Side-chain choices in a minibinder for ribosomal protein uL13

A methionine at the end of a helix, with lysines close by, marks the site considered here on the large ribosomal subunit protein uL13 from the Patescibacteria group. The binder is a helical miniprotein of 93 residues. All structures and outcomes below are model predictions, untested by experiment.

Target sequence: MSKTVSNRKMHTIDATHKILGRLASKIALLLTGKGKTNYVPNIDMGDEVIVNNASKMKFSGRKLEQKIYYHHSGYPGGLKERKMKDIFAKDPSELLKKAVYNMLPKNKLRSGRMNRFKINN

Starting binder: DDDFMELLVDFFADNEKLEKIAKEFFKERKKLKKKLKKASKSEYKKLYKEAKKLAKRMRKVAKELEDQPEEQFMFLKQADDVLQDVEEYIKNQ

The two are predicted to dock like this:
């Protein structure tokens, strides 16, 4: 029987009052392991990340509101203008998950890195 | 999703200087993507060269951020993405 040996650390982050973009960047850095002194880019040396209180994240409400208004796609019926606001209201963890996914390098390791990322509201 | 990435820049950090720089880079990426969608095949080499110059500027900013790894990561990510996005678009045409 073979066994995957892992020296991955587990990071628990309280999302309360954390700004979405900075939080997503920090999580992506931890999931990739890029800050480690023994980092090798073709080996997944990233850590595990658990985020609590995702519903208590902080936004720049002004920028989010302005983005929606300026990109007033209108059709069908303004659906796009409420996209980010509606995602947050319905499922804040989905918004954070999507942000982290977009911050991760677009390579074969991304799905495994996302599997090490858990979000609790 | 490019609109989602732009919003992430808007939420980035209490560092007003870096936020402004990131916003400018995202605007340049968006403009380049728009040019690429309207371009003929004869223009692809020129637009890829523009993407390379933009990525180089992003990496230059990141080089000054070794003591701010989350911020550095963001600019390095953008540099990689702008090149990869253009390469993938051209490949799929």

That methionine, target Met103, initially meets binder Leu8 from helix 1 and Phe73 and Lys77 from helix 4. Around it, acidic binder residues pair with target Arg22, Lys67 and Lys106. Each candidate is built from the current lead and replaces it only if predicted to bind better.

If the starting binder is edited by K23D/E70T, it is predicted to bind about as strongly. Asp23, in helix 2, gains a salt bridge to target Lys63. Thr70 keeps a backbone hydrogen bond to target Ser25 but loses the glutamate's contact with Lys26. Gain and loss may cancel, and neither substitution is kept.

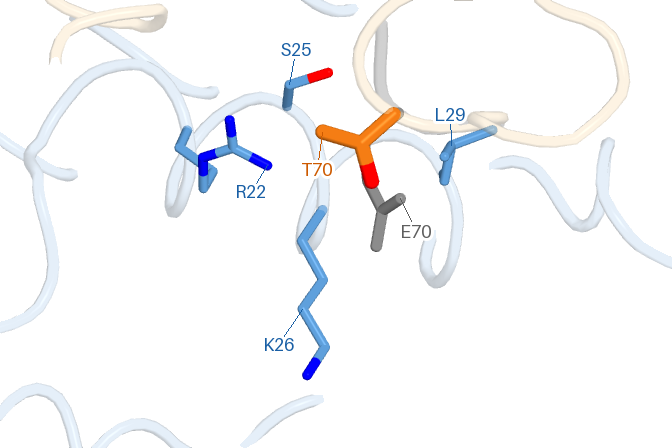
E70T is shown with the old side chain gray, the new one orange, and target Arg22, Ser25, Lys26 and Leu29 blue. Here and below, any dashes link polar atoms that lie close in one sampled model; only those that persist from model to model count as bonds in the text.

The predicted affinity of the E6F variant, set against the current lead, comes out about even. Position 6, in helix 1, trades a salt bridge with target Lys67 for packing against Leu64, Glu81 and Met84, and the binder shifts. The packing seems only to repay the lost charge pair, so Glu6 stays.

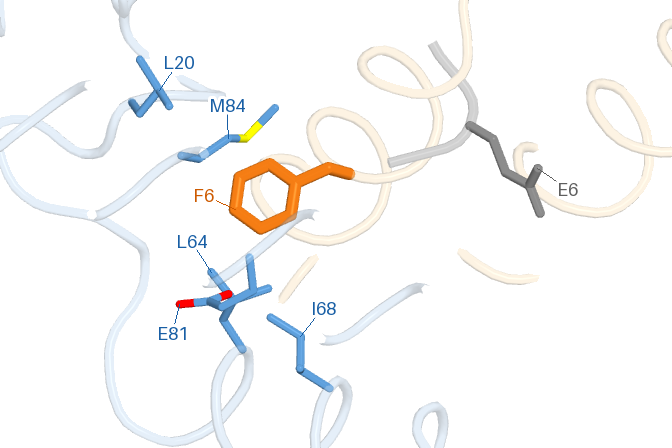
E6F is shown near target Leu20, Leu64, Glu81 and Met84, with the old binder overlaid on the new pose.

With the current lead as the baseline, Q84Y raises computed affinity. In helix 4, Gln84 hydrogen-bonds to the backbone of target Lys106, whereas tyrosine simply rests against that residue, perhaps offering its long side chain a broader surface. Binder Asp80 also gains a salt bridge to target Lys34. Q84Y is carried forward.

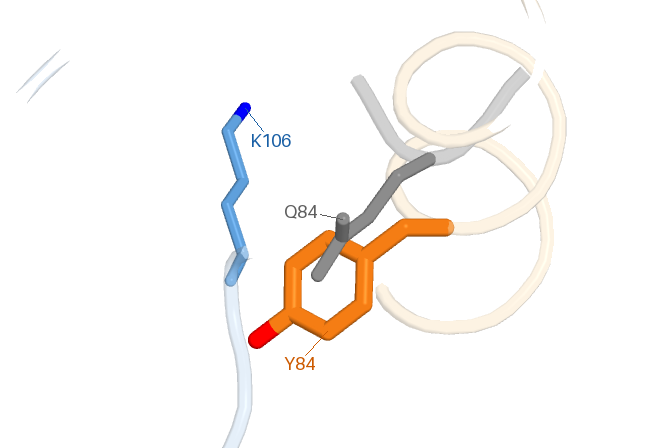
Q84Y is shown beside target Lys106.

The P69L variant is judged by the model to bind far worse than the current lead. Pro69 only grazes target Leu29, and the variant cannot be placed reliably, so contacts do not explain the loss. Proline may help set the beginning of helix 4, and it is retained.

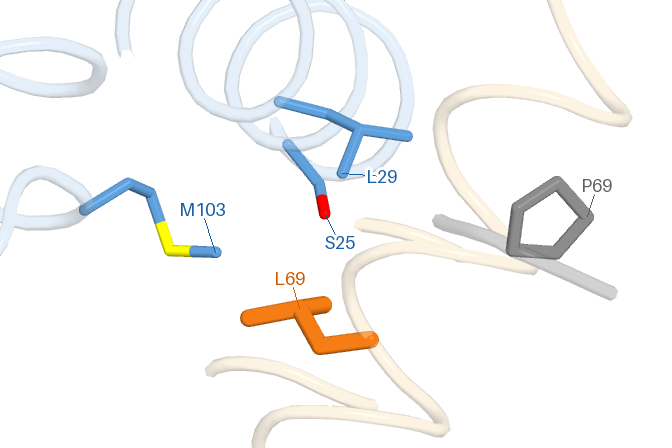
P69L is overlaid on the earlier pose, near target Ser25, Leu29 and Met103.

Modelling places F4Q below the current lead. Phe4, in helix 1, brushes target Asn102, and glutamine makes similarly faint contact with Asn102 and Lys106. Elsewhere, binder Lys77 loses its hydrogen bond to the target Leu104 backbone, while Asp81 gains one to that of Lys106. The cost may therefore be indirect.

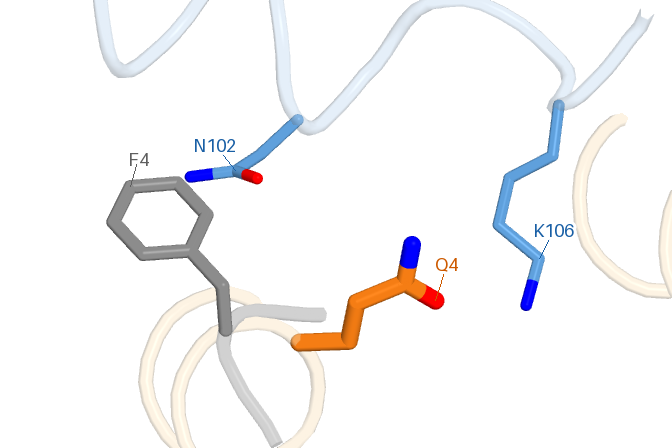
F4Q is shown near target Asn102 and Lys106, with the old binder overlaid on the new pose.

Following F12N, the binder is expected to bind about as strongly as before. Phe12, in helix 1, has no lasting target contact, and asparagine only just reaches target Ile19, Arg22 and Ser60. The position appears peripheral, and the current lead stands.

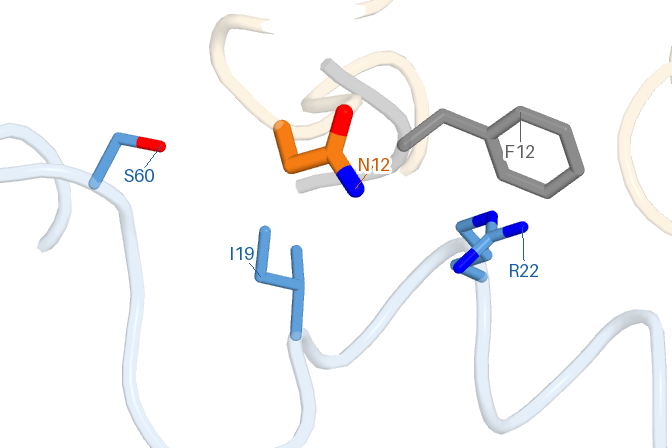
F12N is shown near target Ile19, Arg22 and Ser60, with the old binder overlaid on the new pose.

If the binder is edited by M74Q/Y84K, it is predicted to bind less strongly. Both new helix 4 residues hydrogen-bond to the target backbone, Gln74 at Met103 and Lys84 at Lys106. However, the tyrosine's packing and the salt bridge from binder Asp80 disappear. A polar amide against methionine or a positive charge beside lysine could each be costly; the pair cannot tell us which.

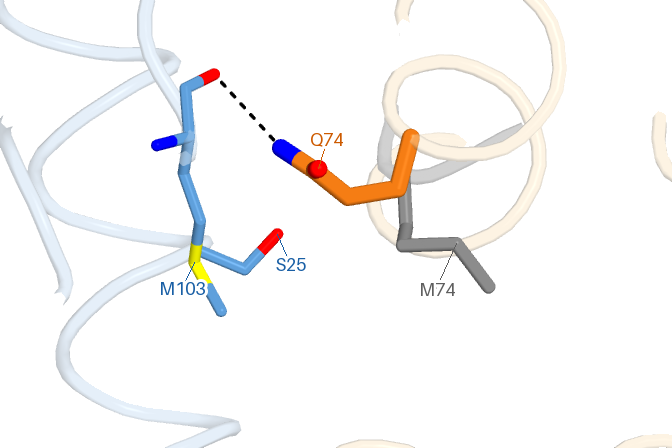
M74Q is shown beside target Ser25 and Met103.

The predicted affinity of F73A/K77I comes out far behind that of the current lead, with no dependable binding arrangement. Alanine removes the ring that lies against target Ala28, Leu29, Lys34 and Met103. Isoleucine cannot reproduce the lysine's hydrogen bonds to the target backbone at Asn102 and Leu104. Either loss, or both, could be responsible.

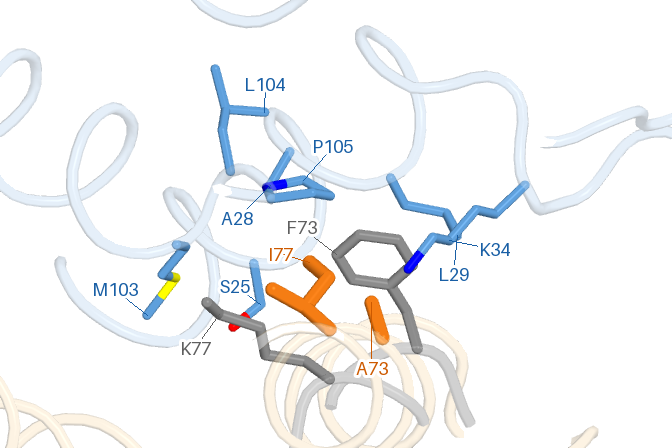
F73A/K77I is shown among target Ala28, Leu29, Lys34, Met103 and Leu104.

Relative to the current lead, L7Y/K77M lowers computed affinity. Leu7 has no persistent target contact in this lead, while Tyr7 reaches target Phe59, Glu81 and Met84 as the binder shifts. Met77 still touches target Met103 but lacks the lysine's hydrogen bonds. Extra packing may fail to replace those bonds, although the tyrosine could itself be unfavorable.

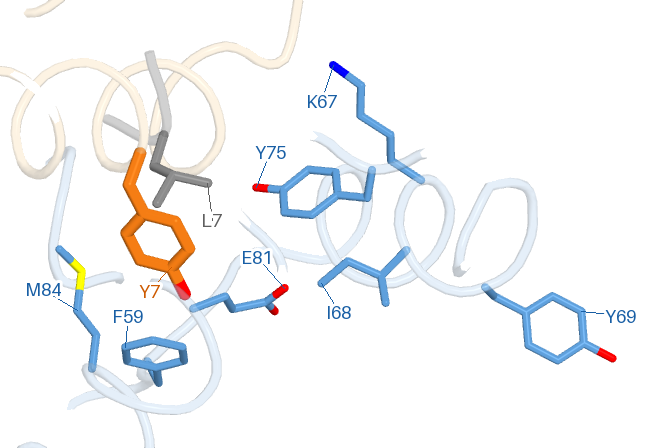
L7Y is shown among target residues including Phe59, Glu81 and Met84.

The D81Q variant's modelled binding is judged far worse than the current lead's. Asp81, in helix 4, lies against target Lys106, and with glutamine no convincing complex emerges. A short acidic side chain plausibly suits this positively charged loop better than a longer neutral one.

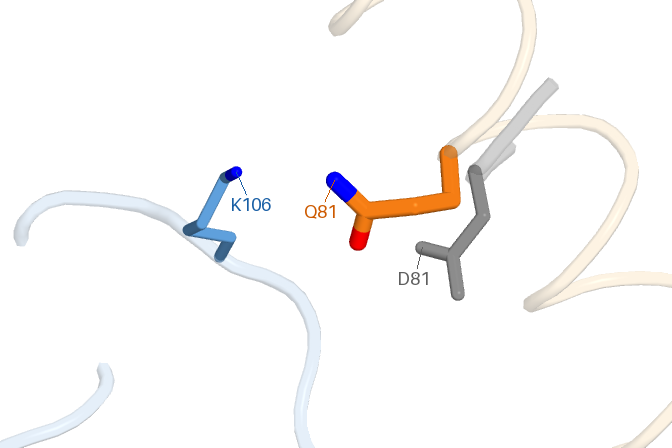
D81Q is shown beside target Lys106.

Prediction places E70D/F73A below the current lead. Asp70 makes a salt bridge to target Arg22 but gives up the glutamate's contacts with Ser25 and Lys26. Ala73 keeps none of the ring's contacts, and the binder shifts. This second loss involving F73A suggests that the ring matters, though neither candidate isolates it.

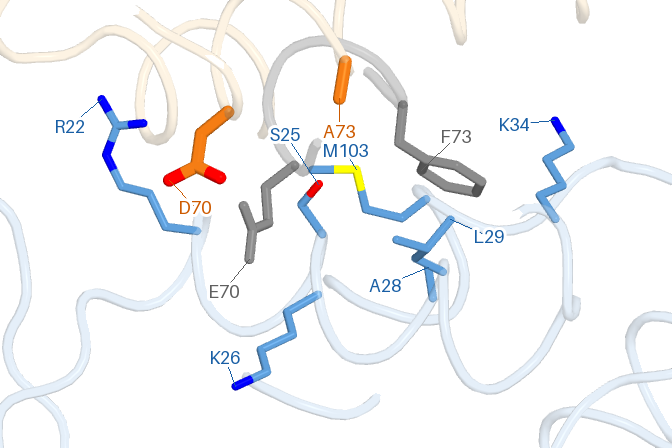
E70D/F73A is shown among target Arg22, Ser25, Lys26, Leu29 and Met103.

Following D81P, the binder is expected to bind far more weakly, and its position becomes uncertain. Proline removes the acid beside target Lys106 and probably distorts helix 4. Since glutamine also fares badly here, losing aspartate may be explanation enough.

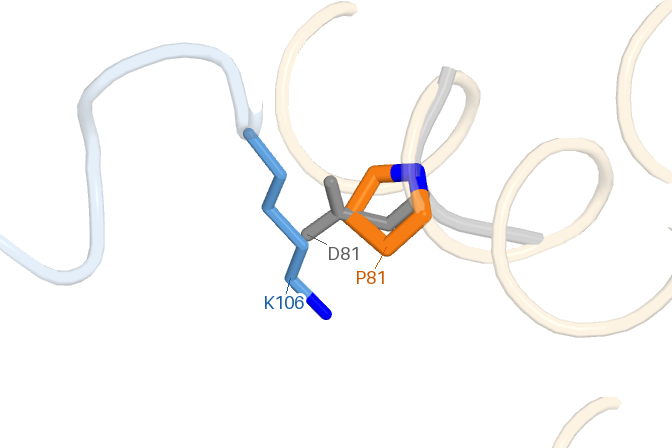
D81P is overlaid on the earlier pose, beside target Lys106.

If the binder is edited by F11H/V61A, it is predicted to bind more strongly. In helix 1, Phe11 merely rests on target Gly21. His11 hydrogen-bonds to target Ser25 and makes a backbone hydrogen bond with Arg22, so a polar ring seems to suit this spot. Position 61, in helix 3, has no stable target contact before or after, making histidine the likelier, though unproven, cause. Both substitutions are carried forward.

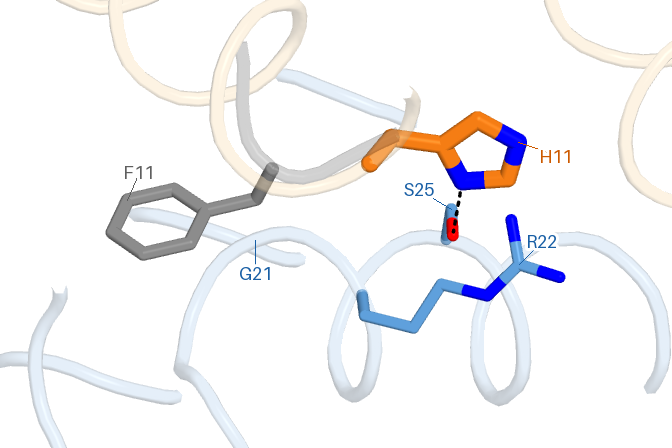
F11H is shown near target Gly21, Arg22 and Ser25, with the old binder overlaid on the new pose.

The computed affinity of E70R/F73W, set against this new lead, comes out far behind, without a reliable placement. Glu70 now pairs with target Arg22, so arginine would turn attraction into repulsion. Tryptophan may also be too large for the space Phe73 occupies among target Ala28, Leu29, Thr32, Lys34 and Pro105. The two effects cannot be separated.

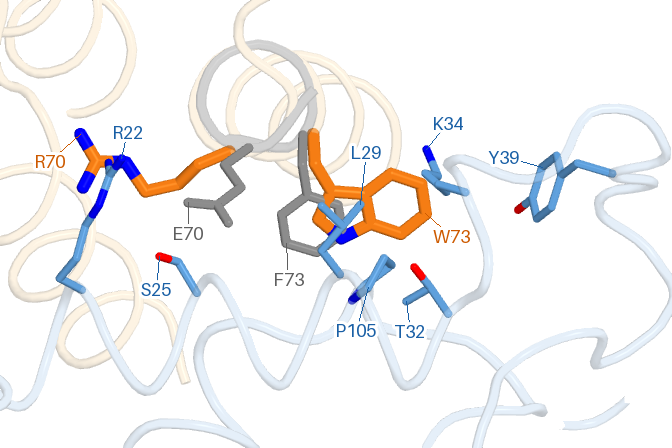
E70R/F73W is overlaid on the earlier pose, near target Arg22, Leu29, Thr32, Lys34 and Pro105.

With the current lead as the baseline, E6Y/E71Q leaves predicted affinity about level. Salt bridges to target Lys67 and Arg22 are lost, while Tyr6 lies against target Lys63, Lys67 and Met84 and Gln71 finds no steady partner. Aromatic packing may again offset lost charge pairing. Neither substitution is kept.

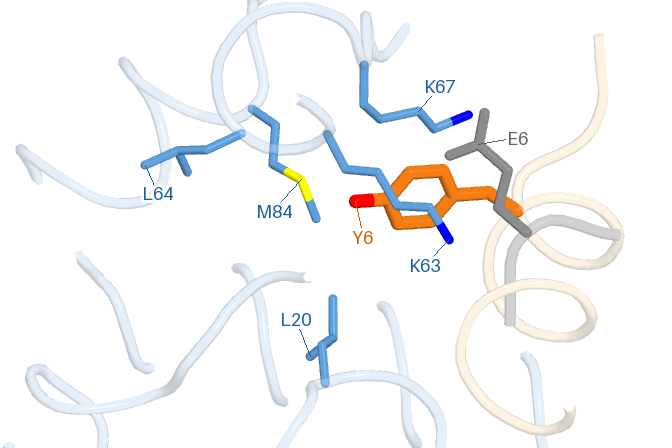
E6Y is shown among target Leu20, Lys63, Leu64, Lys67 and Met84.

The D81Q variant, now built on the lead containing His11, is again predicted to bind far worse. Here Asp81 both touches target Lys106 and hydrogen-bonds to its backbone, whereas the variant finds no trustworthy fit. The repeat strengthens the inference that aspartate's length, charge or both are needed.

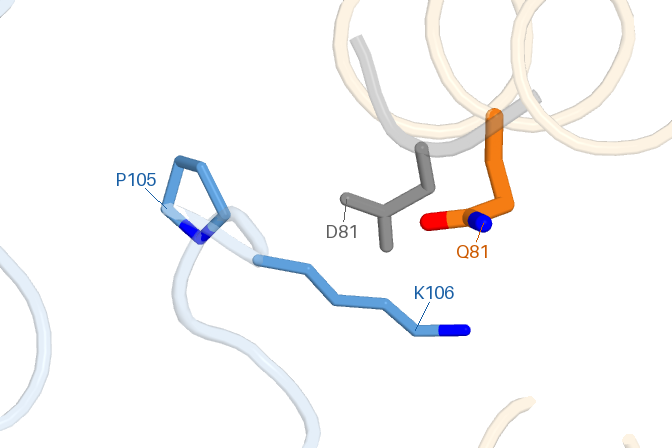
D81Q is shown beside target Pro105 and Lys106.

Modelling places E6F/F73Y above the current lead. Tyr73 keeps the ring against target Ala28, Leu29 and Lys34, loses contact with Thr32 and Pro105, and adds a hydrogen bond to the Met103 backbone. Phe6 gives up the salt bridge to target Lys67 and lies against Lys63, Lys67 and Met84. Because E6F alone was neutral earlier, the tyrosine hydroxyl is a plausible source of the gain, but that comparison used a different background. Both substitutions are kept.

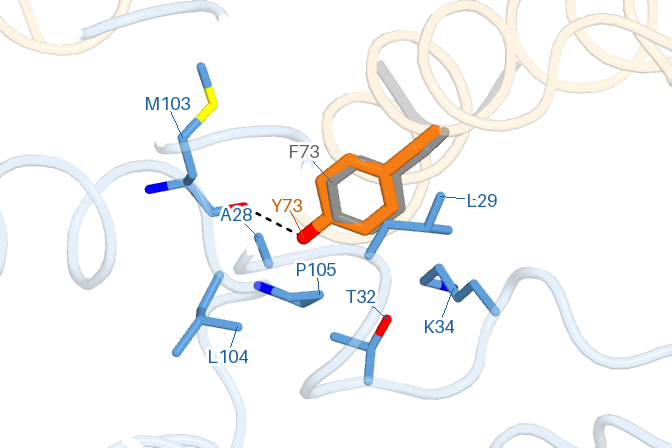
F73Y is shown among target Ala28, Leu29, Thr32, Lys34 and Met103.

The best design overall is therefore E6F/F11H/V61A/F73Y/Q84Y, which has a confidently modelled interface and is predicted to bind far better than the starting binder.

Final sequence: DDDFMFLLVDHFADNEKLEKIAKEFFKERKKLKKKLKKASKSEYKKLYKEAKKLAKRMRKAAKELEDQPEEQYMFLKQADDVLYDVEEYIKNQ

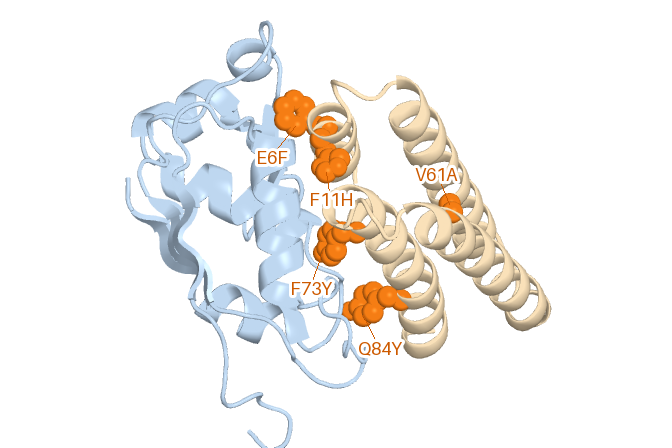
The whole final complex is shown with the target pale blue, the binder pale orange, and side chains that differ from the start as orange spheres.

For this target, the predictions favor a binder whose helix 4 combines packing with hydrogen bonds to the target backbone from Asn102 to Lys106. That means tyrosine or phenylalanine at binder position 73, methionine at 74, lysine at 77, aspartate at 81 and tyrosine at 84. Acids at 70, 80 and 85 complement target Arg22, Lys34 and Lys106. On helix 1, the predictions favor phenylalanine at 4 and probably histidine at 11, while position 6 accepts either glutamate or an aromatic ring.

The clearest substitutions to avoid are leucine for binder Pro69 and glutamine or proline for Asp81. Paired substitutions also argue, less directly, against alanine or tryptophan at 73, a nonpolar residue at 77, and positive charge at 70 or 84, facing an already basic surface.